# Mutating an antibody Fv against a nuclear transport factor 2 family protein

A loop glutamate, its charge set right beside a phenylalanine ring, marks the binding site on this nuclear transport factor 2 family protein from Paenibacillaceae.

Target sequence: MDDIQKLVAIEEISNLKARYVRYADAKKWSELAKLFTTEATFEVYDEKDNLLVSMKGQQEIQHAINDNVGAAQPIHHIFSREFDFTSSTTAEAVWSMEDNIMFPEGSEFSSIRGYGHYHDTYEKVDGKWFIQSLKITRVKMEFIK

Starting Fv: VH: QVQLQESGPGLVKPSETLSLTCTVSGFSDIYYHVHWVRQAPGKGLEWLGVIDFRRERYYNTPFTSRLTISVDTSKNQFSLKLSSVTAADTAVYYCARANVELKVHWGQGTLVTVSS VL: EIVLTQSPDFQSVTPKEKVTITCRASQSISNKFHWYQQKPDQSPKLLIKHVSELVSGIPSRFSGSGSGTDFTLTINSLEAEDAATYYCQQSDDNPVTFGQGTKLEIK

Backbone model:
Amino acid sequence: MDDIQKLVAIEEISNLKARYVRYADAKKWSELAKLFTTEATFEVYDEKDNLLVSMKGQQEIQHAINDNVGAAQPIHHIFSREFDFTSSTTAEAVWSMEDNIMFPEGSEFSSIRGYGHYHDTYEKVDGKWFIQSLKITRVKMEFIK
Amino acid sequence: QVQLQESGPGLVKPSETLSLTCTVSGFSDIYYHVHWVRQAPGKGLEWLGVIDFRRERYYNTPFTSRLTISVDTSKNQFSLKLSSVTAADTAVYYCARANVELKVHWGQGTLVTVSS
Amino acid sequence: EIVLTQSPDFQSVTPKEKVTITCRASQSISNKFHWYQQKPDQSPKLLIKHVSELVSGIPSRFSGSGSGTDFTLTINSLEAEDAATYYCQQSDDNPVTFGQGTKLEIK
């Protein structure tokens, strides 16, 4: 890929990731699932590298995230990113991120905050970028009562 | 939708290790606790331990030397091992899962008899 | 360890009457106090969480109240299907503990 093609792809993938966090915060789970490839993977780790969840495929991703969030209100923020294009149709990115899951009254916690990174891979299919894999690693988790 | 199923041998010999698996069907939460609880025939509920949302393990005091709770998240499987069993360990064993909103799902329970 | 003591251990009750079960904690606990129902050969079923919050699908004849060390489960018009053993539970401090149980039977 030439430099212009890379810059355009970075912008397209950045918009894709912006839709991901916006759809998650709006709880638009079916729209969120369509941002992934059909057999995409989604993994979440804690600050000790324990695997907390592993999901495969759009349907599992949609249903598992919906079940996990429930009545809570998620807020996601993404920040700096680093891209590596592994081919003209495949890319990797590391995003700095935080999330805050705010729970209804009477829950064990009022919120859970995570600070860490998205380790994403992307695939271009029929001229459009999709998330092929999403992995969340944690630097710190806060559990607020 | 979410279901828990305990499985393992129904009969265990004294001094051996009781080994159970709790399999979760359906989709799982990220932040949840898995408890193990037992009930001796005709008796009340006795809490054995928990693996919490941070994957930290807490055991009830009488069991700290004999009990191991573990998880394989990729298989949605939770395991209990209780070593050096006696007839006093005869009980129905339950796994139970609770999320942050206190949605609780119990397994059906499995009877384990400790006998020669 | 927080000890939960239920009263009564056993009660035989006429249908449509009001039933009260009490649970006393050995020390003050927060709202992390719950009630379970267990029918013969069944798993425990959560009725009430956080002292007074009725779980979805549980009939409105069940209610809970209390604070500190004294908690109460009330069944306002007993139905035949309510014959079961009832347990209080605290999850405020480890180890998690249950009351010894209260068995309700229908006269």
């Amino acid at each position: 890929m030439d430099d212009i093609q890379k810059l355009v792809a970075i912008e397209e993938i950045s918009n894709l990731k912006a839709r991901y966090v916006r759809y998650a915060d709006a709880k638009k789970w079916s729209e969120l699932a369509k941002l992934f490839t059909t057999e995409a993977t989604f993994e979440v780790y804690d600050e000790k590298d324990n695997l907390l969840v592993s999901m495969k495929g759009q349907q599992e991703i949609q249903h598992a995230i919906n079940d996990n969030v429930g009545a809570a209100q998620p807020i996601h923020h993404i920040f700096s990113r680093e891209f590596d294009f592994t081919s003209s149709t495949t890319a990797e990115a590391v995003w700095s991120m935080e999330d805050n899951i705010m729970f209804p009254e009477g829950s064990e916690f009022s919120s859970i905050r995570g600070y860490g990174h998205y380790h994403d891979t992307y695939e271009k299919v029929d001229g459009k970028w999709f998330i092929q894999s999403l992995k969340i690693t944690r630097v710190k988790m806060e559990f607020i009562k | 939708q979410v279901q828990l199923q305990e499985s393992g041998p129904g009969l265990v010999k004294p001094s051996e290790t009781l080994s159970l698996t709790c399999t979760v069907s359906g989709f799982s939460d990220i932040y949840y606790h898995v408890h193990w609880v037992r009930q001796a025939p005709g008796k009340g509920l006795e809490w054995l331990g928990v693996i919490d949302f941070r994957r930290e393990r807490y055991y009830n005091t009488p069991f700290t030397s004999r009990l191991t709770i573990s998880v394989d998240t990729s298989k949605n499987q939770f395991s209990l091992k209780l070593s050096s069993v006696t007839a006093a360990d005869t009980a129905v064993y339950y796994c139970a899962r609770a999320n942050v909103e206190l949605k609780v799902h119990w397994g059906q329970g499995t009877l384990v008899t400790v006998s020669s | 360890e927080i000890v939960l003591t239920q009263s009564p251990d056993f009660q035989s009750v006429t249908p449509k009457e009001k039933v009260t079960i009490t649970c006393r904690a050995s020390q003050s606990i927060s709202n992390k106090f719950h009630w379970y129902q267990q029918k013969p050969d069944q798993s425990p079923k959560l009725l009430i969480k956080h002292v007074s919050e009725l779980v979805s699908g549980i009939p409105s004849r069940f209610s809970g109240s209390g604070s500190g060390t004294d908690f109460t489960l009330t069944i306002n018009s007993l139905e035949a299907e309510d014959a079961a053993t009832y347990y209080c539970q605290q999850s405020d401090d480890n180890p998690v503990t249950f009351g010894q149980g209260t068995k309700l039977e229908i006269k």

Numbering runs sequentially along each chain. All structures and binding outcomes here are computed predictions, with no experimental measurements behind them.

Initially, CDR-H3 meets the target loop carrying that glutamate, E108. CDR-H1 lies against a helix and neighboring strands, while CDR-H2 reaches target K48 and F143. Each round is compared with the reference, the best design so far, which changes only when predicted binding improves.

## Round 1: heavy-chain F27→Y, Y31→W and E101→D

Problem: Are these mutations likely to harm binding?

Solution: No, they are predicted to be neutral together. Heavy-chain Y27 shifts along the target helix, and W31 adds packing on target L52 and F143. The shorter heavy-chain D101 trades target A71, A72, F103 and P104 for a hydrogen bond to S107. Gains and losses may cancel.

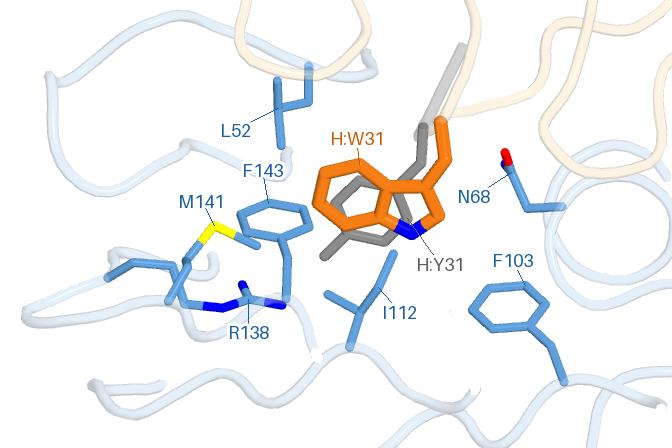
Heavy-chain Y31→W, old side chain gray and new orange, with target L52, I112, M141 and F143 in blue. In every panel, a dashed line is a polar contact in that particular model; the discussion ignores those that don't recur across predictions.

## Round 2: heavy-chain Y31→V

Problem: Is this variant predicted to bind more strongly?

Solution: No, predicted binding is comparable. Valine keeps target I112 and exchanges M141 for F143 as the pose shifts, suggesting that this hydrophobic patch does not require a ring.

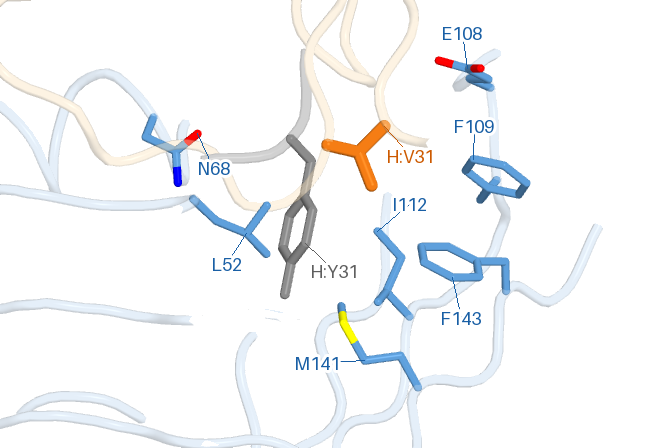
Heavy-chain Y31→V with target I112, M141 and F143.

## Round 3: light-chain I29→V

Problem: Is this variant a weaker or stronger partner?

Solution: Neither, by prediction. Neither side chain makes lasting contact with the target, so trimming this CDR-L1 residue probably leaves the interface undisturbed.

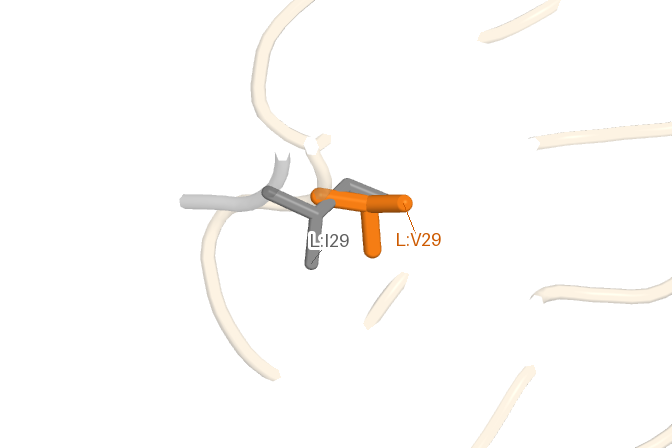
Light-chain I29→V, with no target residue near enough to draw.

## Round 4: heavy-chain F27→L, R54→S and V100→T

Problem: Do these mutations weaken or strengthen the association?

Solution: They are predicted to weaken it. In the reference, heavy-chain F27 rests on target E60 and A64, heavy-chain R54 is peripheral, and heavy-chain V100 sits against target F103, E108 and F109. The variant cannot be placed reliably, so its contacts are unknown. A hydroxyl beside the phenylalanines may be unfavorable, but no mutation is isolated.

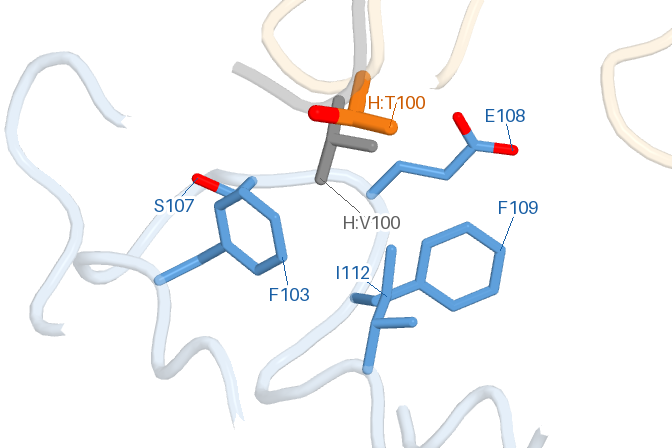
Heavy-chain V100→T with target F103, E108 and F109.

## Round 5: heavy-chain I30→L

Problem: Does this mutation damage binding?

Solution: It doesn't; predicted binding improves, and this becomes the reference. Leucine keeps target V44, V53 and the backbone hydrogen bond to N68, but stops packing on L52 and N68. Heavy-chain D29 now leans on target N68. Moving the side-chain branch away from the backbone may help the loop settle.

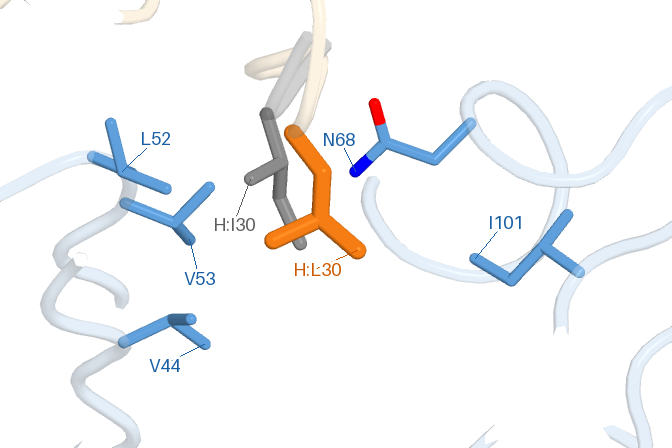
Heavy-chain I30→L with target V44, L52, V53 and N68.

## Round 6: heavy-chain R55→L and E101→M

Problem: Is this pair likely to harm binding?

Solution: Yes, it is predicted to be harmful. Heavy-chain L55 keeps target N50 but loses L52 and a hydrogen bond to the L51 backbone. Heavy-chain M101 still packs, but lacks glutamate's hydrogen bond to the target A72 backbone. The salt bridge from heavy-chain E56 to target K48 also disappears. These polar losses plausibly add up.

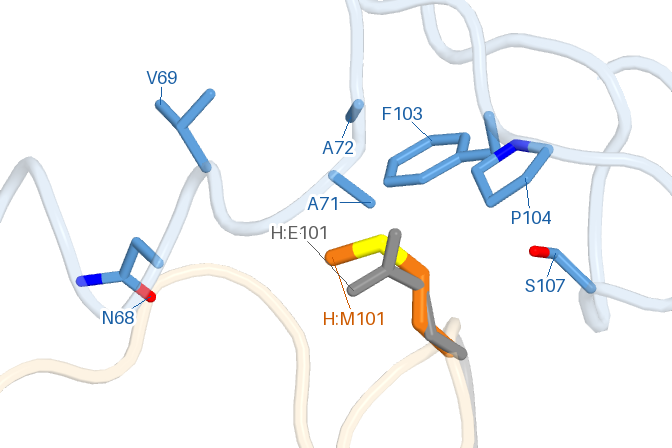
Heavy-chain E101→M with target A72, F103 and P104.

## Round 7: heavy-chain G26→L, D29→P and Y31→R

Problem: Is this variant predicted to bind more strongly?

Solution: No, it is expected to bind more weakly. The leucine only grazes target E60, and the proline loses aspartate's backbone hydrogen bond and packing with target N68. The arginine abandons target I112 and M141 and approaches R138. Repulsion between these positive charges may contribute.

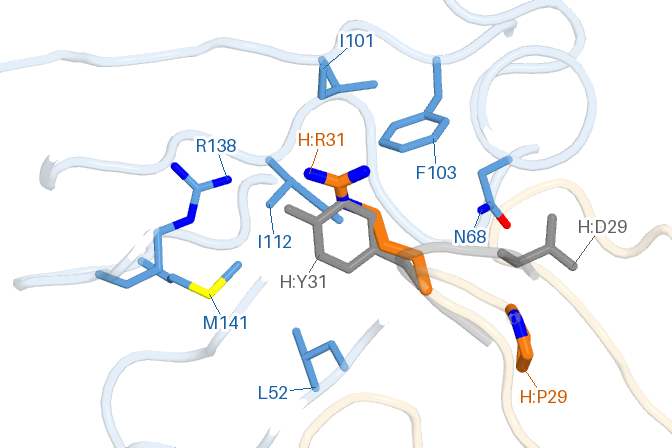
Heavy-chain Y31→R and D29→P with target N68, I112, R138 and M141.

## Round 8: heavy-chain V100→H

Problem: Is this variant a weaker or stronger partner?

Solution: Far weaker, by prediction. Histidine retains target F103 but loses valine's packing on E108 and F109, along with the backbone-to-backbone hydrogen bond to E108. The larger, more polar ring probably keeps the two loops from pairing closely.

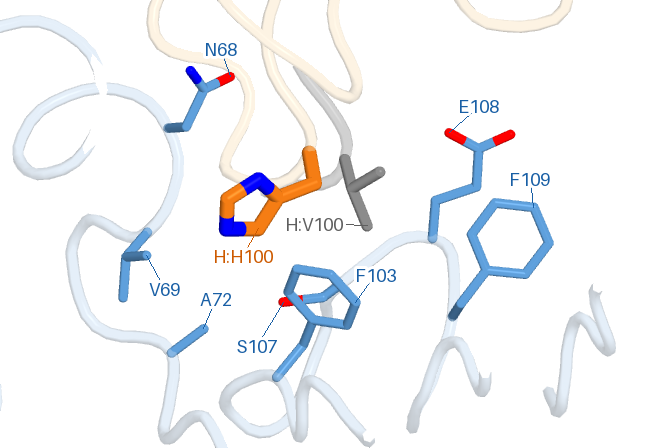
Heavy-chain V100→H with target F103, E108 and F109.

## Round 9: heavy-chain F53→V

Problem: Does this mutation weaken or strengthen the association?

Solution: It strengthens the modelled association and is carried forward. Phenylalanine touches target F109 and F143, whereas valine here touches only F143. A compact hydrophobic group may fit more easily, though the contacts alone do not explain the gain.

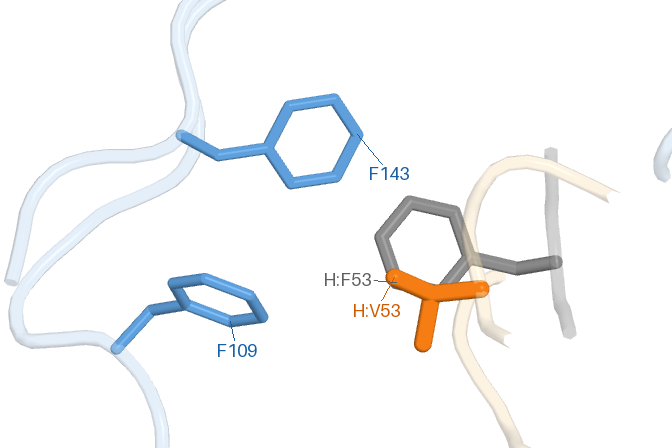
Heavy-chain F53→V with target F109 and F143.

## Round 10: heavy-chain S28→L and light-chain E53→M

Problem: Does this pair damage binding?

Solution: It doesn't; computed binding improves, and both join the reference. Serine skims target N68, and leucine skims A64 as well. Light-chain position 53 has no steady target contact before or after. The contacts reveal neither the cause nor which mutation matters.

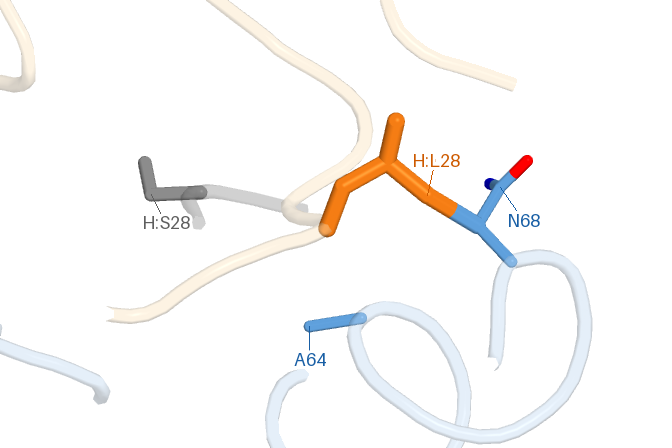
Heavy-chain S28→L with target A64 and N68, the old binder overlaid on the new pose.

## Round 11: heavy-chain L30→A

Problem: Is this mutation likely to harm binding?

Solution: No, it is predicted to be neutral, so leucine stays. Alanine gives up target V44 and V53 and touches L52 instead. Bulk seems unnecessary here, consistent with the idea that isoleucine's branching is a drawback.

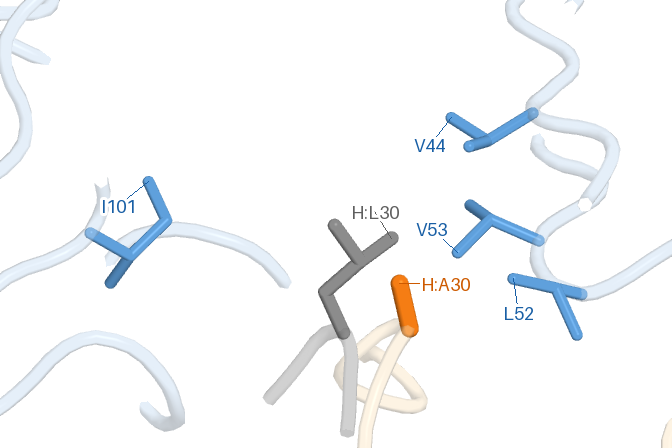
Heavy-chain L30→A with target V44, L52 and V53.

## Round 12: heavy-chain V34→L

Problem: Is this variant predicted to bind more strongly?

Solution: No, the prediction is about the same. Neither residue engages the target. Elsewhere, heavy-chain Y32 gains a hydrogen bond to the target L52 backbone while heavy-chain F27 leaves target A64, perhaps an even trade.

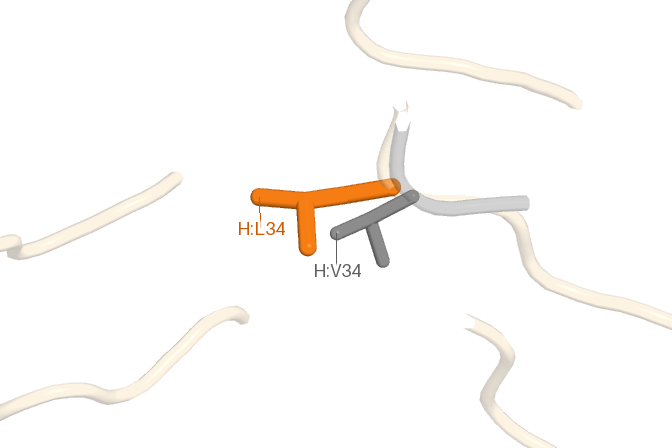
Heavy-chain V34→L, with no target residue near enough to draw.

## Round 13: heavy-chain D29→G, L30→A and Y32→V

Problem: Is this variant a weaker or stronger partner?

Solution: Stronger, by prediction, and it becomes the reference. Glycine brushes target L52 and N68, while valine drops tyrosine's faint contact with L52. Alanine exchanges packing on target V44 and V53 for a backbone hydrogen bond to N68, and heavy-chain F27 gains target V53. Smaller residues may let CDR-H1 reseat. Since L30→A alone is neutral, the gain seems to need at least one of its companions.

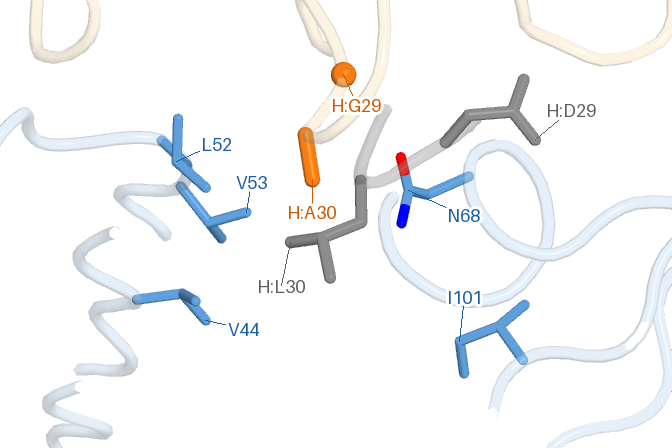
Heavy-chain L30→A and D29→G with target V44, L52, V53 and N68.

## Round 14: heavy-chain G29→S, V100→Y and E101→Y

Problem: Do these mutations weaken or strengthen the association?

Solution: They greatly weaken the predicted association. Serine gains a hydrogen bond to target N68. Heavy-chain Y100 keeps the backbone pairing with target E108 and bonds to the backbone of V69, A71 and A72, but stops packing on E108 and F109. Heavy-chain Y101 leaves target P104, and light-chain H50 loses its bond to target G106. New hydrogen bonds apparently cannot offset a poorer fit against this loop.

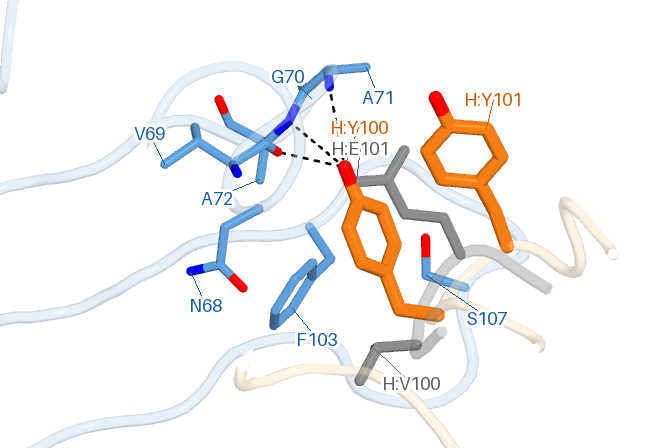
Heavy-chain V100→Y and E101→Y with target V69, A71, A72, F103 and S107.

## Round 15: heavy-chain H33→Y and V53→D

Problem: Does this pair damage binding?

Solution: It does; predicted binding suffers severely. Tyrosine loses histidine's hydrogen bond and packing with target E108. The reference valine by now rests on both target F109 and F143, which aspartate scarcely reaches. Losing a polar partner and placing a charge beside aromatic rings could each be costly.

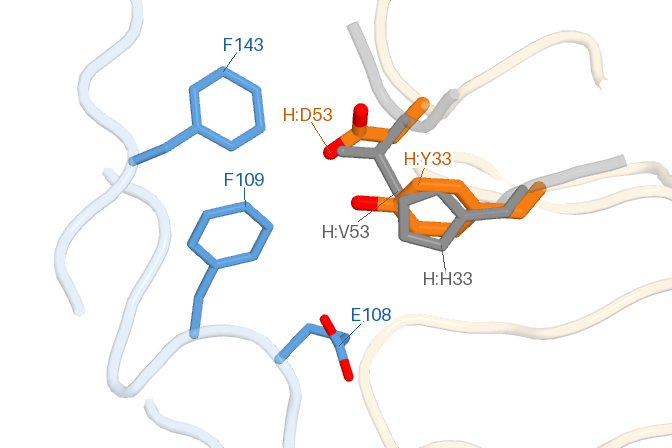
Heavy-chain V53→D and H33→Y with target E108, F109 and F143.

## Round 16: heavy-chain E56→W

Problem: Is this mutation likely to harm binding?

Solution: Yes, harm is predicted. Uncharged tryptophan replaces the salt bridge to target K48 with a glancing contact, and heavy-chain F27 loses target V53 and M55. Complementary charge seems more useful here than bulk.

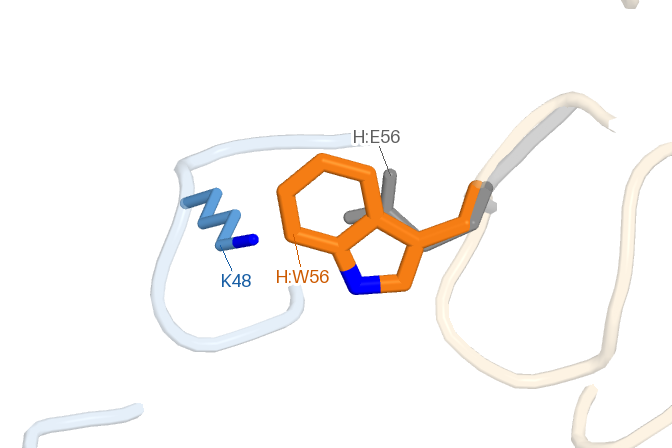
Heavy-chain E56→W with target K48.

## What this target wants from a binder

The best design comes from round 13 and is predicted to bind far better than the start, with a confidently modelled interface. It carries heavy-chain S28→L, D29→G, I30→A, Y32→V and F53→V, plus light-chain E53→M.

Final Fv: VH: QVQLQESGPGLVKPSETLSLTCTVSGFLGAYVHVHWVRQAPGKGLEWLGVIDVRRERYYNTPFTSRLTISVDTSKNQFSLKLSSVTAADTAVYYCARANVELKVHWGQGTLVTVSS VL: EIVLTQSPDFQSVTPKEKVTITCRASQSISNKFHWYQQKPDQSPKLLIKHVSMLVSGIPSRFSGSGSGTDFTLTINSLEAEDAATYYCQQSDDNPVTFGQGTKLEIK

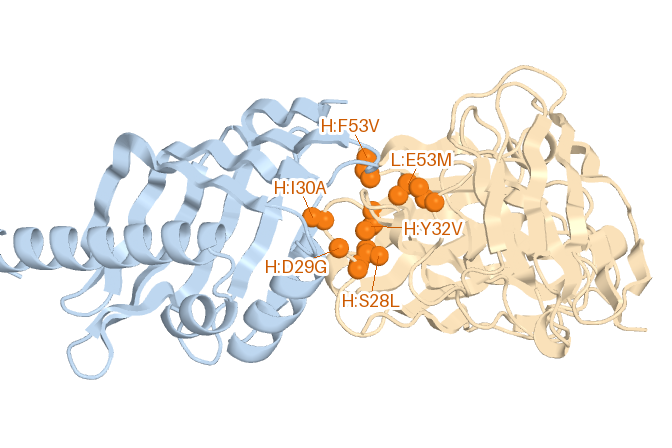
The final complex, target pale blue and binder pale orange, with side chains that differ from the start as orange spheres.

The predictions favor a close fit around target E108 and F109. Heavy-chain V100 supplies compact hydrophobic packing and backbone pairing, heavy-chain H33 hydrogen-bonds to the glutamate, and a small hydrophobic residue at heavy-chain 53 meets target F109 and F143. They also favor an acidic heavy-chain 56 opposite target K48.

In CDR-H1, the favored arrangement has small residues at 29 and 30, with F27 against target V53, M55, A64 and N68. Heavy-chain 31 accepts aromatic or aliphatic side chains against target I112.

The predictions argue most directly against histidine at heavy-chain 100 and tryptophan at 56. With less certainty, because these mutations come in groups, they disfavor heavy-chain proline at 29, arginine at 31, tyrosine at 33, aspartate at 53, leucine at 55, threonine or tyrosine at 100, and losing the acid at 101.